The starting design is a 70-residue minibinder whose two helices lie against the sulfur reduction protein DsrE from Bacteria candidate phyla. All structures and outcomes described here are computed predictions, not measurements.

Target sequence: MLDRWIRQVGVALAVTALGTFAAAEASHLSDNPKKHKIVYQLNEAGIEKARFVLGNIQNHINGVGTQHIEAVELVVFGPALKVFVTKDMDSAVRQILERLQTQGLSFGACGNTMRNFNLTLDQLVEGAKPLPQGGVVRLMELQEQGYINIHP

Starting design: SLREEAIEELRRIKAALEDEIAPLMDENDAIDESGDNSPRAFRRKKQIYRELDVLWDAFDAVRRAIRALQ

Predicted complex (target, then binder):
């Protein structure tokens, strides 16, 4: 009878220790603040793709918490950039982007794409920062700085 | 009104910022088109990027101020 109690206590302690160890490995769930750096890519045309990617960024911020995010940048290149020309911008996309920028999202517009489409900064949504090095060089630079790259 | 005068002055500042930004973008594009990948060319592009970063932040702040006064 005593040996069964010792084994039951030993199993319960082992399960608790394993659970604690696994929980400690999930960095975004720990009590120690970890500052994440994240870059999202958007290069496909269309309002629906833009809404999808912006929604993913919002879900990411909500799931991790702004206190654990050091930097989040959206890099836009190729046909996707036309979605963010202010004159023609979809109102829902504008509203989502503005909300994300209030939460600290940086918006990078590929300079090569801007030149190819003859777009000026004044034509692009507020908060857009041209990337003179281009979108793919920017993505490389950010990953070298420890950014996690996500291409939905 | 004072509000209208402020908006007009901000528009002049925005135009002045665009006049500073454009030649830096043109110089960067010209370096790329030339194919000059020398260390000197690389250093110049990095300097251009630093200057553009400041100017773009200022440009965007001016756009926001104009919108806030409208």
């Amino acid at each position: 009878m005593l040996d069964r109690w010792i084994r039951q206590v030993g199993v319960a302690l082992a399960v608790t220790a394993l659970g604690t160890f696994a929980a400690a490995e999930a960095s975004h769930l720990s009590d120690n603040p970890k500052k994440h750096k994240i870059v999202y890519q958007l290069n496909e045309a269309g309002i629906e793709k833009a809404r999808f990617v912006l929604g993913n960024i919002q879900n990411h911020i909500n799931g991790v918490g702004t206190q654990h995010i050091e930097a989040v940048e959206l890099v836009v290149f190729g046909p996707a950039l036309k979605v963010f020309v202010t004159k023609d911008m979809d109102s829902a996309v504008r509203q989502i982007l503005e909300r994300l920028q209030t939460q600290g999202l940086s918006f990078g517009a590929c300079g090569n794409t801007m030149r190819n489409f003859n777009l000026t900064l004044d034509q692009l949504v507020e908060g857009a920062k041209p990337l003179p090095q281009g979108g793919v060089v920017r993505l490389m630079e950010l990953q070298e700085q420890g950014y996690i790259n996500i291409h939905p | 009104s004072l509000r209208e005068e402020a908006i007009e002055e901000l528009r002049r500042i925005k135009a002045a910022l665009e006049d500073e930004i454009a030649p830096l973008m043109d110089e960067n594009d010209a370096i790329d088109e030339s194919g000059d990948n020398s260390p000197r060319a690389f250093r110049r592009k990095k300097q251009i990027y630093r200057e553009l970063d400041v100017l773009w932040d200022a440009f965007d702040a001016v756009r926001r101020a104009i919108r806030a006064l409208q």

Residues named below belong to the binder if numbered up to 70, and otherwise to the target. The binder's second helix makes most of the contacts. Tyr49, Leu52, Trp56 and Phe59 cover a largely nonpolar patch formed by the target's Leu121, Pro130 and Pro132. Asp53 and Asp57 pair with Lys129, Asp60 and Arg63 hydrogen-bond to the backbone of the adjoining target loop, and Arg67 pairs with Glu126. From the first helix, Lys14 forms a salt bridge with Asp122, and Asp29 with Arg115.

## Step 1: positions 49 and 56

Tyr49→Phe/Trp56→Leu alters two aromatics: Tyr49 rests against Pro132 and Gln133, and Trp56 against Leu121, Pro130 and Pro132. The variant's predicted binding is worse than the starting design's. It cannot be placed reliably on the target. Leucine may cover too little of the patch, although the lost tyrosine hydroxyl could also matter.

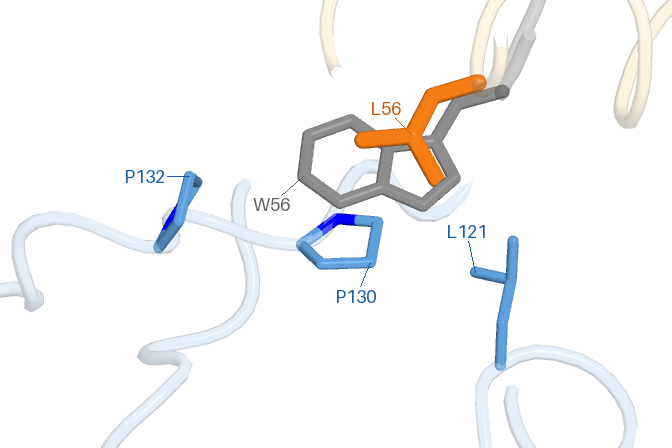
Trp56→Leu beside Leu121, Pro130 and Pro132, with the old side chain gray, the new one orange and target residues blue. Throughout, dashed lines are the polar contacts of just the one model drawn; only those that persist from model to model count as bonds in the text.

## Step 2: positions 49 and 52

Tyr49→Phe/Leu52→Arg replaces two residues that touch Pro132. The change is predicted to hurt binding badly. No dependable pose emerges, possibly because a charged arginine makes a poor partner for the nonpolar proline ring.

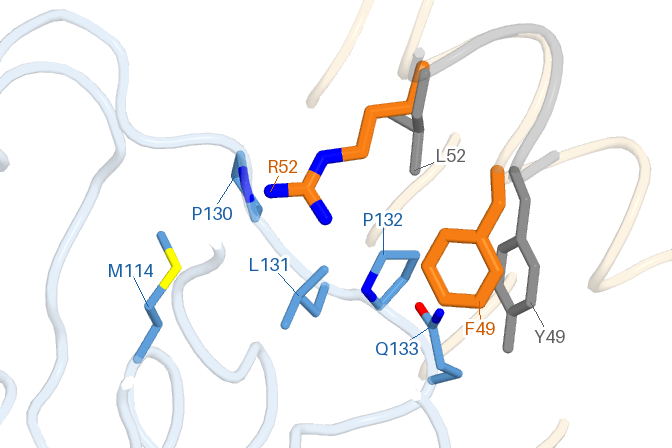
Tyr49→Phe/Leu52→Arg near Pro130, Pro132 and Gln133, with the variant laid onto the earlier pose.

## Step 3: positions 49 and 63

Tyr49→Asn/Arg63→Lys removes the ring beside Pro132 and the arginine that bonds to the backbone of Leu124 and Val125. The computed outcome is a large loss of binding. The binder's placement becomes uncertain. Asparagine offers little nonpolar surface and lysine spans fewer backbone oxygens, so either could be responsible.

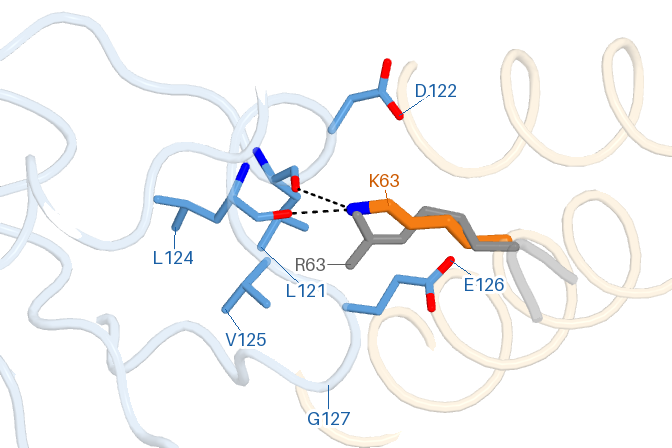
Arg63→Lys beside Leu124, Val125 and Glu126.

## Step 4: positions 52 and 56

Leu52→Phe/Trp56→Ile moves aromatic bulk one turn along the helix, between residues that both contact Pro132. In the prediction, binding deteriorates. The pose is unresolved, which suggests that a ring at 52 cannot stand in for the tryptophan.

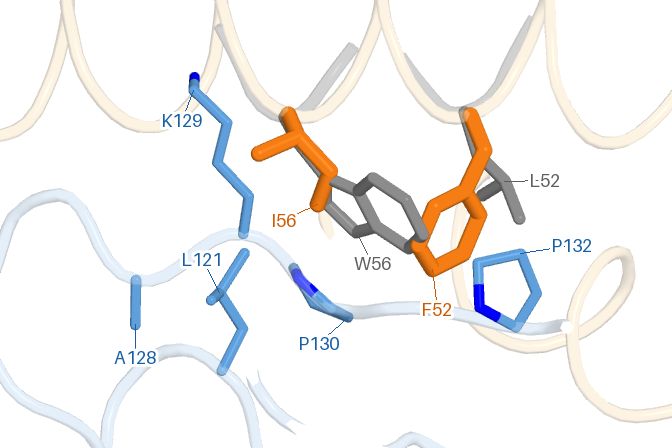
Leu52→Phe/Trp56→Ile near Leu121, Pro130 and Pro132.

## Step 5: positions 49 and 52

Tyr49→Met/Leu52→Glu again changes the residues covering Pro132. This variant is expected to bind much less tightly than the running best, still the starting design. No trustworthy complex is obtained. Burying a carboxylate against proline is probably costly, and methionine lacks tyrosine's flat face.

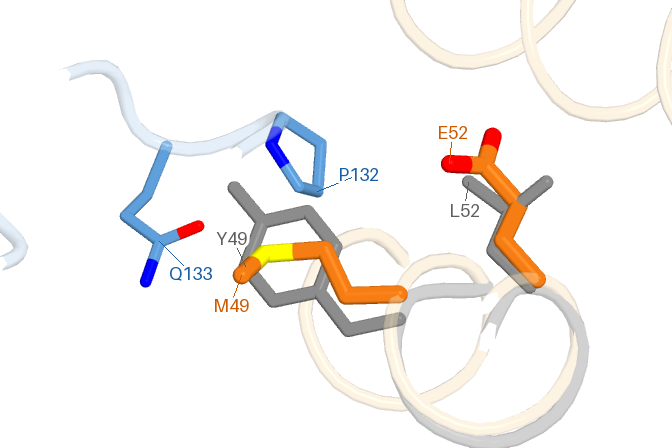
Tyr49→Met/Leu52→Glu beside Pro132 and Gln133, with the variant laid onto the earlier pose.

## Step 6: positions 28 and 59

Asn28→Tyr/Phe59→Tyr changes a first-helix residue that only grazes Pro132 and a ring lying against Leu121 and Asp122. Predicted binding is better, and both substitutions enter the running best. Tyr28 lies against Pro132 and Gln133, while Tyr59 keeps the Leu121 contact and hydrogen-bonds to Asp122. Met25 takes up a contact with Pro132 as Leu52 loses its own. Either the added ring or the new bond could explain the gain.

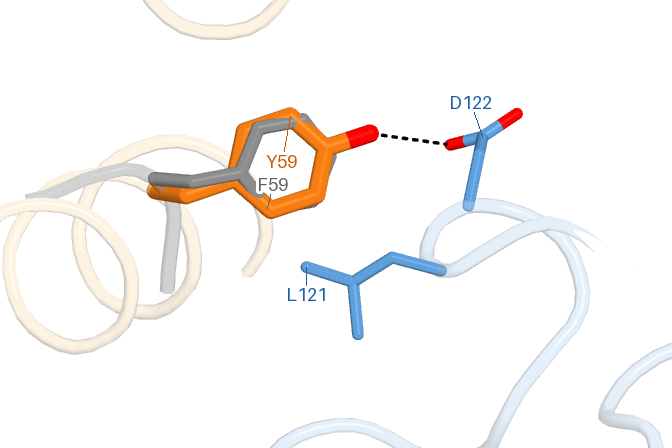
Phe59→Tyr beside Leu121 and Asp122.

## Step 7: positions 14 and 59

Lys14→Arg/Tyr59→Phe alters a salt bridge and a hydrogen bond, both to Asp122. The change is computed to be about neutral and is not kept. Arg14 retains the bridge and also rests against Asp122, while Phe59 touches Leu121 and Asp122. The hydroxyl may be dispensable, or arginine may compensate for it.

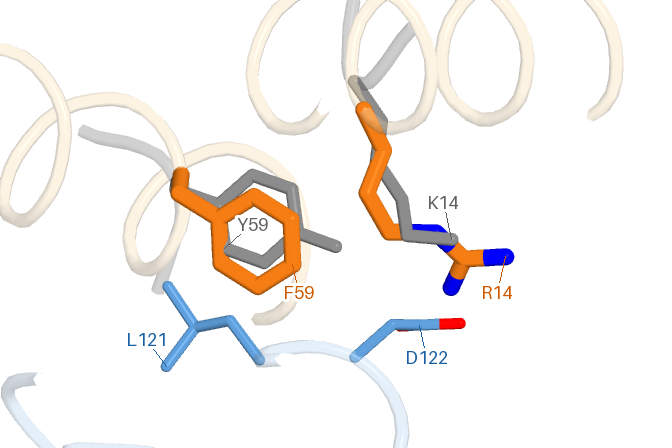
Lys14→Arg/Tyr59→Phe beside Leu121 and Asp122.

## Step 8: positions 14 and 56

Lys14→Val/Trp56→Ile removes the charge paired with Asp122 and the ring spanning Leu121, Lys129, Pro130 and Pro132. The predicted outcome is a severe loss of binding. The variant finds no convincing pose. Both replacements are short and β-branched, and probably cannot reach as far as the originals.

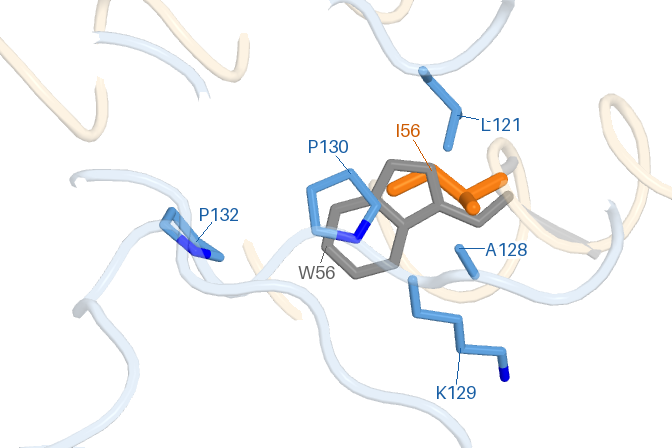
Trp56→Ile near Leu121, Lys129, Pro130 and Pro132, with the variant laid onto the earlier pose.

## Step 9: position 57

Asp57→Ala removes a salt bridge to Lys129. Modelled binding improves greatly, and this variant becomes the running best. Ala57 has no lasting target contact, but Ile21 now meets Leu121, Met25 reaches Pro130, and Tyr49 hydrogen-bonds to Arg138, while Asp60 loses its contacts with the loop. Alanine favors helix formation and thins the acidic cluster of Asp53, Asp57 and Asp60, which may let the binder seat better.

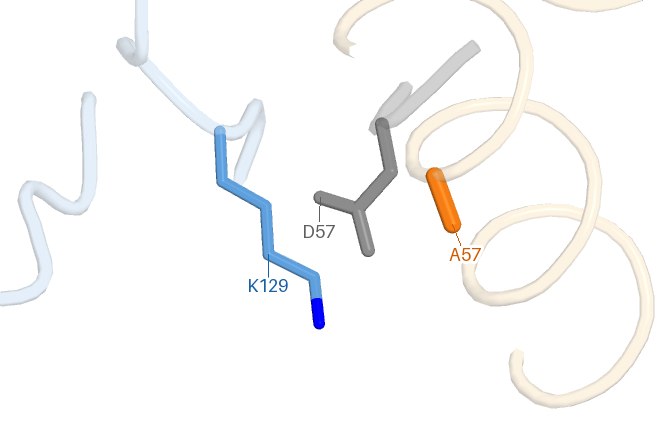
Asp57→Ala beside Lys129.

## Step 10: position 64

Arg64→Ile replaces a second-helix residue with no persistent target contact. The variant is expected to bind far less tightly than the running best. Its pose is uncertain, and the contacts do not explain the loss. Arginine may offer longer-range attraction to Glu126 or support the helix.

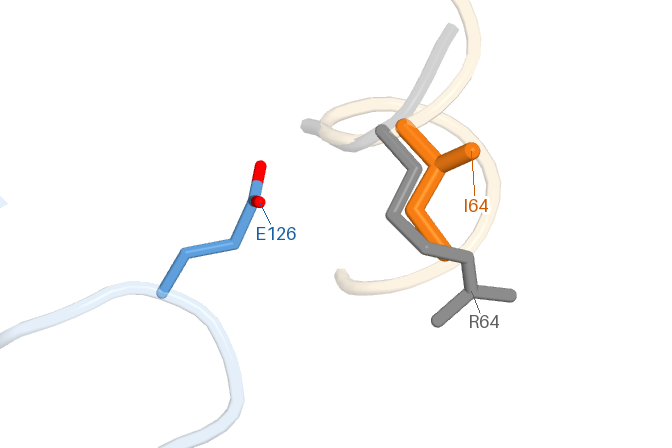
Arg64→Ile near Glu126, with the variant laid onto the earlier pose.

## Step 11: positions 59 and 63

Tyr59→Leu/Arg63→Lys changes the ring against Leu121 and the arginine now bonded to the backbone of Leu121 and Leu124. Predicted binding is far worse. No reliable pose remains. As in step 3, lysine may fail to reproduce arginine's bonding, but the lost ring is an equally possible cause.

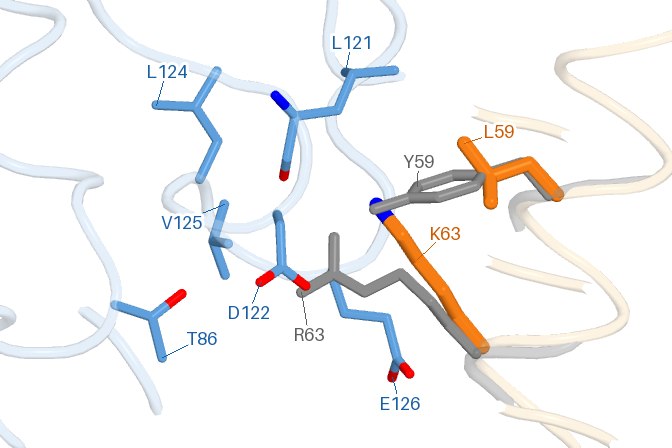
Tyr59→Leu/Arg63→Lys near Leu121, Asp122 and Leu124, with the variant laid onto the earlier pose.

## Step 12: position 28

Tyr28→Gln removes the ring lying against Pro132 and Gln133. This single change is predicted to hurt binding severely. The binder can no longer be positioned with confidence, implying that the aromatic face against proline is an important anchor.

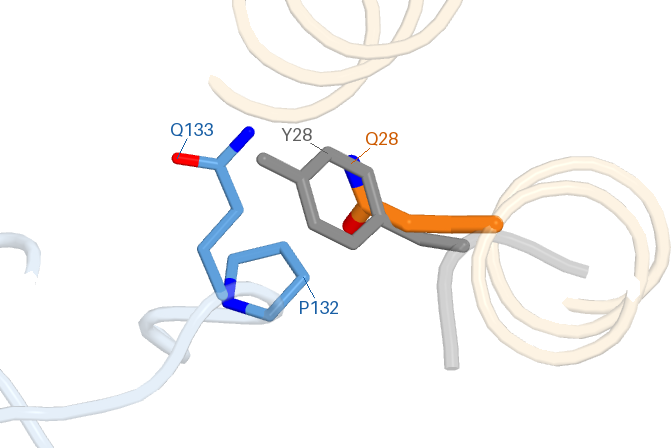
Tyr28→Gln beside Pro132 and Gln133.

## Step 13: position 53

Asp53→Thr replaces the remaining salt-bridge partner of Lys129. The computed outcome is a large loss of binding. Thr53 only brushes the lysine, and Ile21, Met25 and Asp29 lose packing contacts, despite some gains on the second helix. In this setting, threonine apparently supplies too little to replace the bridge.

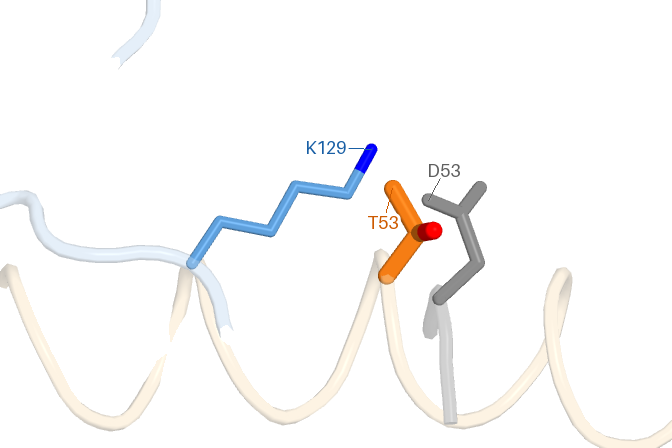
Asp53→Thr beside Lys129.

## Step 14: positions 25 and 56

Met25→Gln/Trp56→His alters the methionine against Pro130 and Pro132, and the tryptophan that now lies along Gly127 to Pro130 and bonds to the Ala128 backbone. Predicted binding deteriorates sharply. The arrangement of the complex is unclear. Both replacements are more polar, and probably cover the prolines less well.

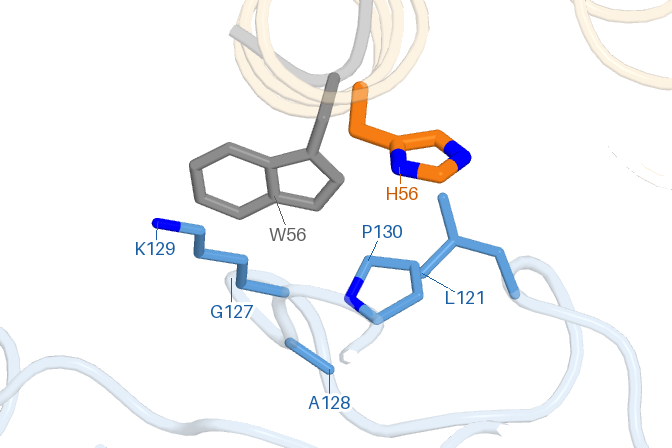
Trp56→His beside Leu121 and the stretch from Gly127 to Pro130.

## Step 15: positions 25 and 28

Met25→Val/Tyr28→Trp shortens one contact with Pro132 and enlarges another. The variant is expected to bind much less tightly than the running best. Trp28 touches Pro132 and Gln133 and bonds to the Pro132 backbone, but Val25 falls out of contact and the pose shifts, costing Ile21 its Leu121 contact and Trp56 its Ala128 bond. Valine may be too short, or tryptophan too bulky.

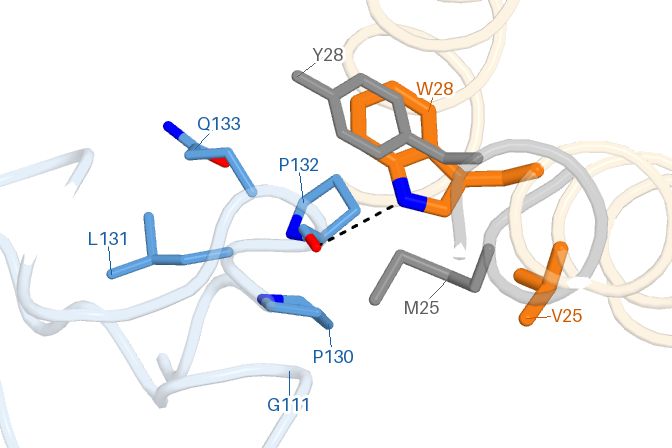
Met25→Val/Tyr28→Trp near Pro130, Pro132 and Gln133.

## Step 16: positions 29 and 39

Asp29→Ala/Pro39→Arg changes the salt-bridge partner of Arg115 and a second-helix proline with no regular target contact. Predicted binding is better, so both substitutions join the running best. Ala29 still touches Arg115, and Arg39 stays clear of the interface. With no new contact to explain it, the gain may reflect more stable helices or a less negative binder.

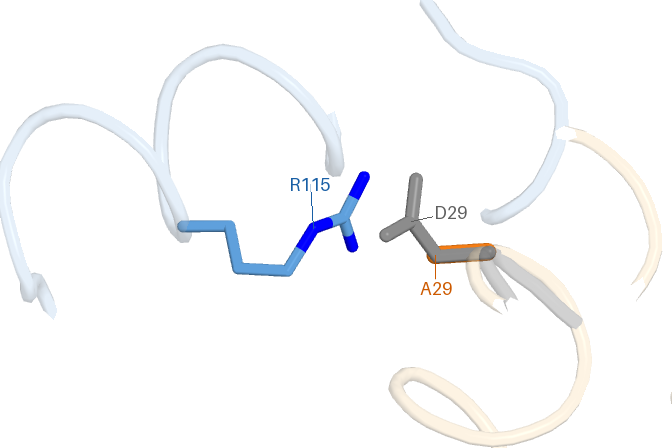
Asp29→Ala beside Arg115, with the old binder laid onto the new pose.

## Step 17: positions 56 and 64

Trp56→His/Arg64→Gln replaces the ring along Gly127 to Pro130 and an arginine that now skims Glu126. The change is computed to hurt binding greatly. His56 keeps the Ala128 bond but loses Gly127, Gln64 makes no lasting contact, and Tyr59 loses its bond to the Asp122 backbone. The smaller ring, the missing charge or both may be responsible.

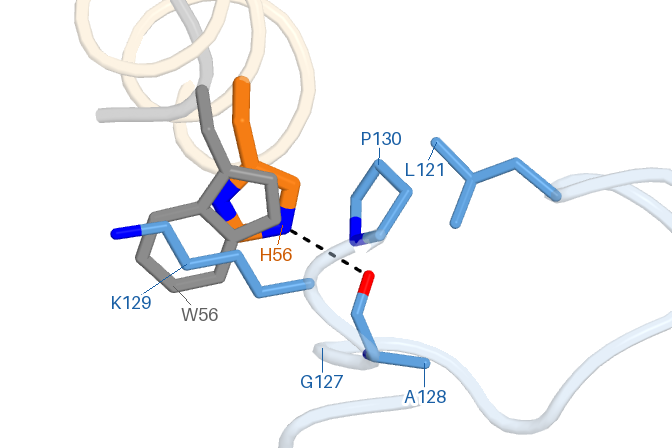
Trp56→His beside Gly127, Ala128, Lys129 and Pro130.

## Step 18: positions 8 and 53

Glu8→Arg/Asp53→Thr reverses a first-helix charge outside the interface and removes the bridge to Lys129. The predicted outcome is a major loss of binding. Neither new residue holds a target contact, and Glu18 and Tyr49 lose hydrogen bonds. As in step 13, leaving Lys129 without a firm partner is a plausible cause.

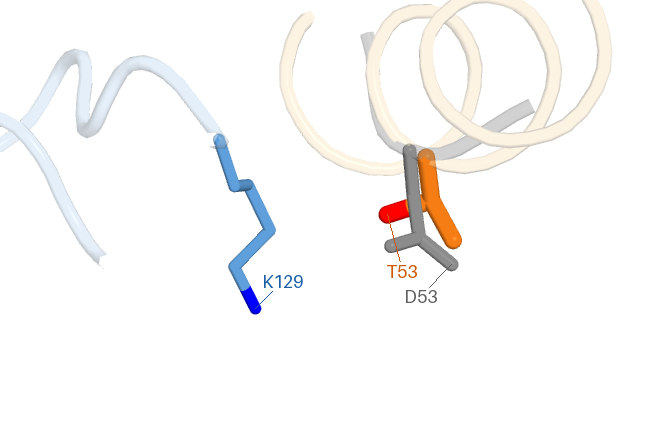
Asp53→Thr beside Lys129.

## Step 19: positions 52 and 53

Leu52→Ile/Asp53→Thr changes neighbors that contact Pro132 and Lys129, respectively. Modelled binding improves, and both substitutions are kept. Ile52 retains Pro132, and this time Thr53 both rests against Lys129 and hydrogen-bonds to it. Tyr49 also bonds to the lysine, and Trp56 regains Leu121. Isoleucine may adjust the packing so that threonine can engage, although it is never tested alone.

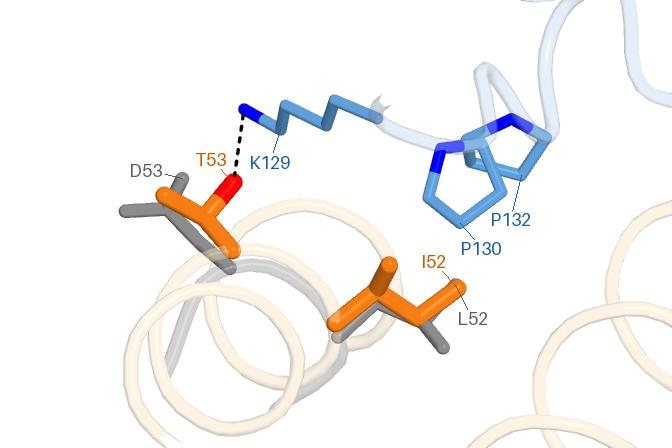
Leu52→Ile/Asp53→Thr beside Lys129, Pro130 and Pro132.

## The final design and the target's preferences

The step 19 variant is the best overall, with a confidently modelled interface and predicted binding far better than the start. It carries Asn28→Tyr/Asp29→Ala/Pro39→Arg/Leu52→Ile/Asp53→Thr/Asp57→Ala/Phe59→Tyr.

Final design: SLREEAIEELRRIKAALEDEIAPLMDEYAAIDESGDNSRRAFRRKKQIYREITVLWAAYDAVRRAIRALQ

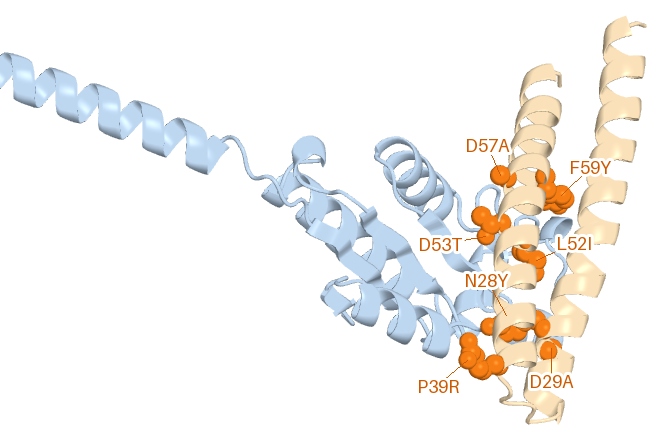
The final complex, with the target pale blue, the binder pale orange and side chains that differ from the start as orange spheres.

The predictions favor broad nonpolar coverage of the target's Leu121, Pro130 and Pro132. The binder supplies this with aromatics at 28, 49, 56 and 59, supported by Ile21, Met25 and an aliphatic residue at 52. Tyr28 has the most direct evidence, while every variant lacking Trp56 or Tyr49 fares worse, though always with a second substitution.

Around this core, the predictions favor lysine or arginine at 14 for Asp122, Arg63 for the loop backbone, and arginines at 64 and 67 facing Glu126. Lys129 appears to need a firm partner at 53, either aspartate or, alongside Ile52, threonine. Alanine is preferred to a second aspartate at 57, and also serves at 29, with Glu33 pairing with Arg115 in the final design. The changes to avoid are charges at 52, smaller or more polar residues over the prolines, and loss of Arg63 or Arg64.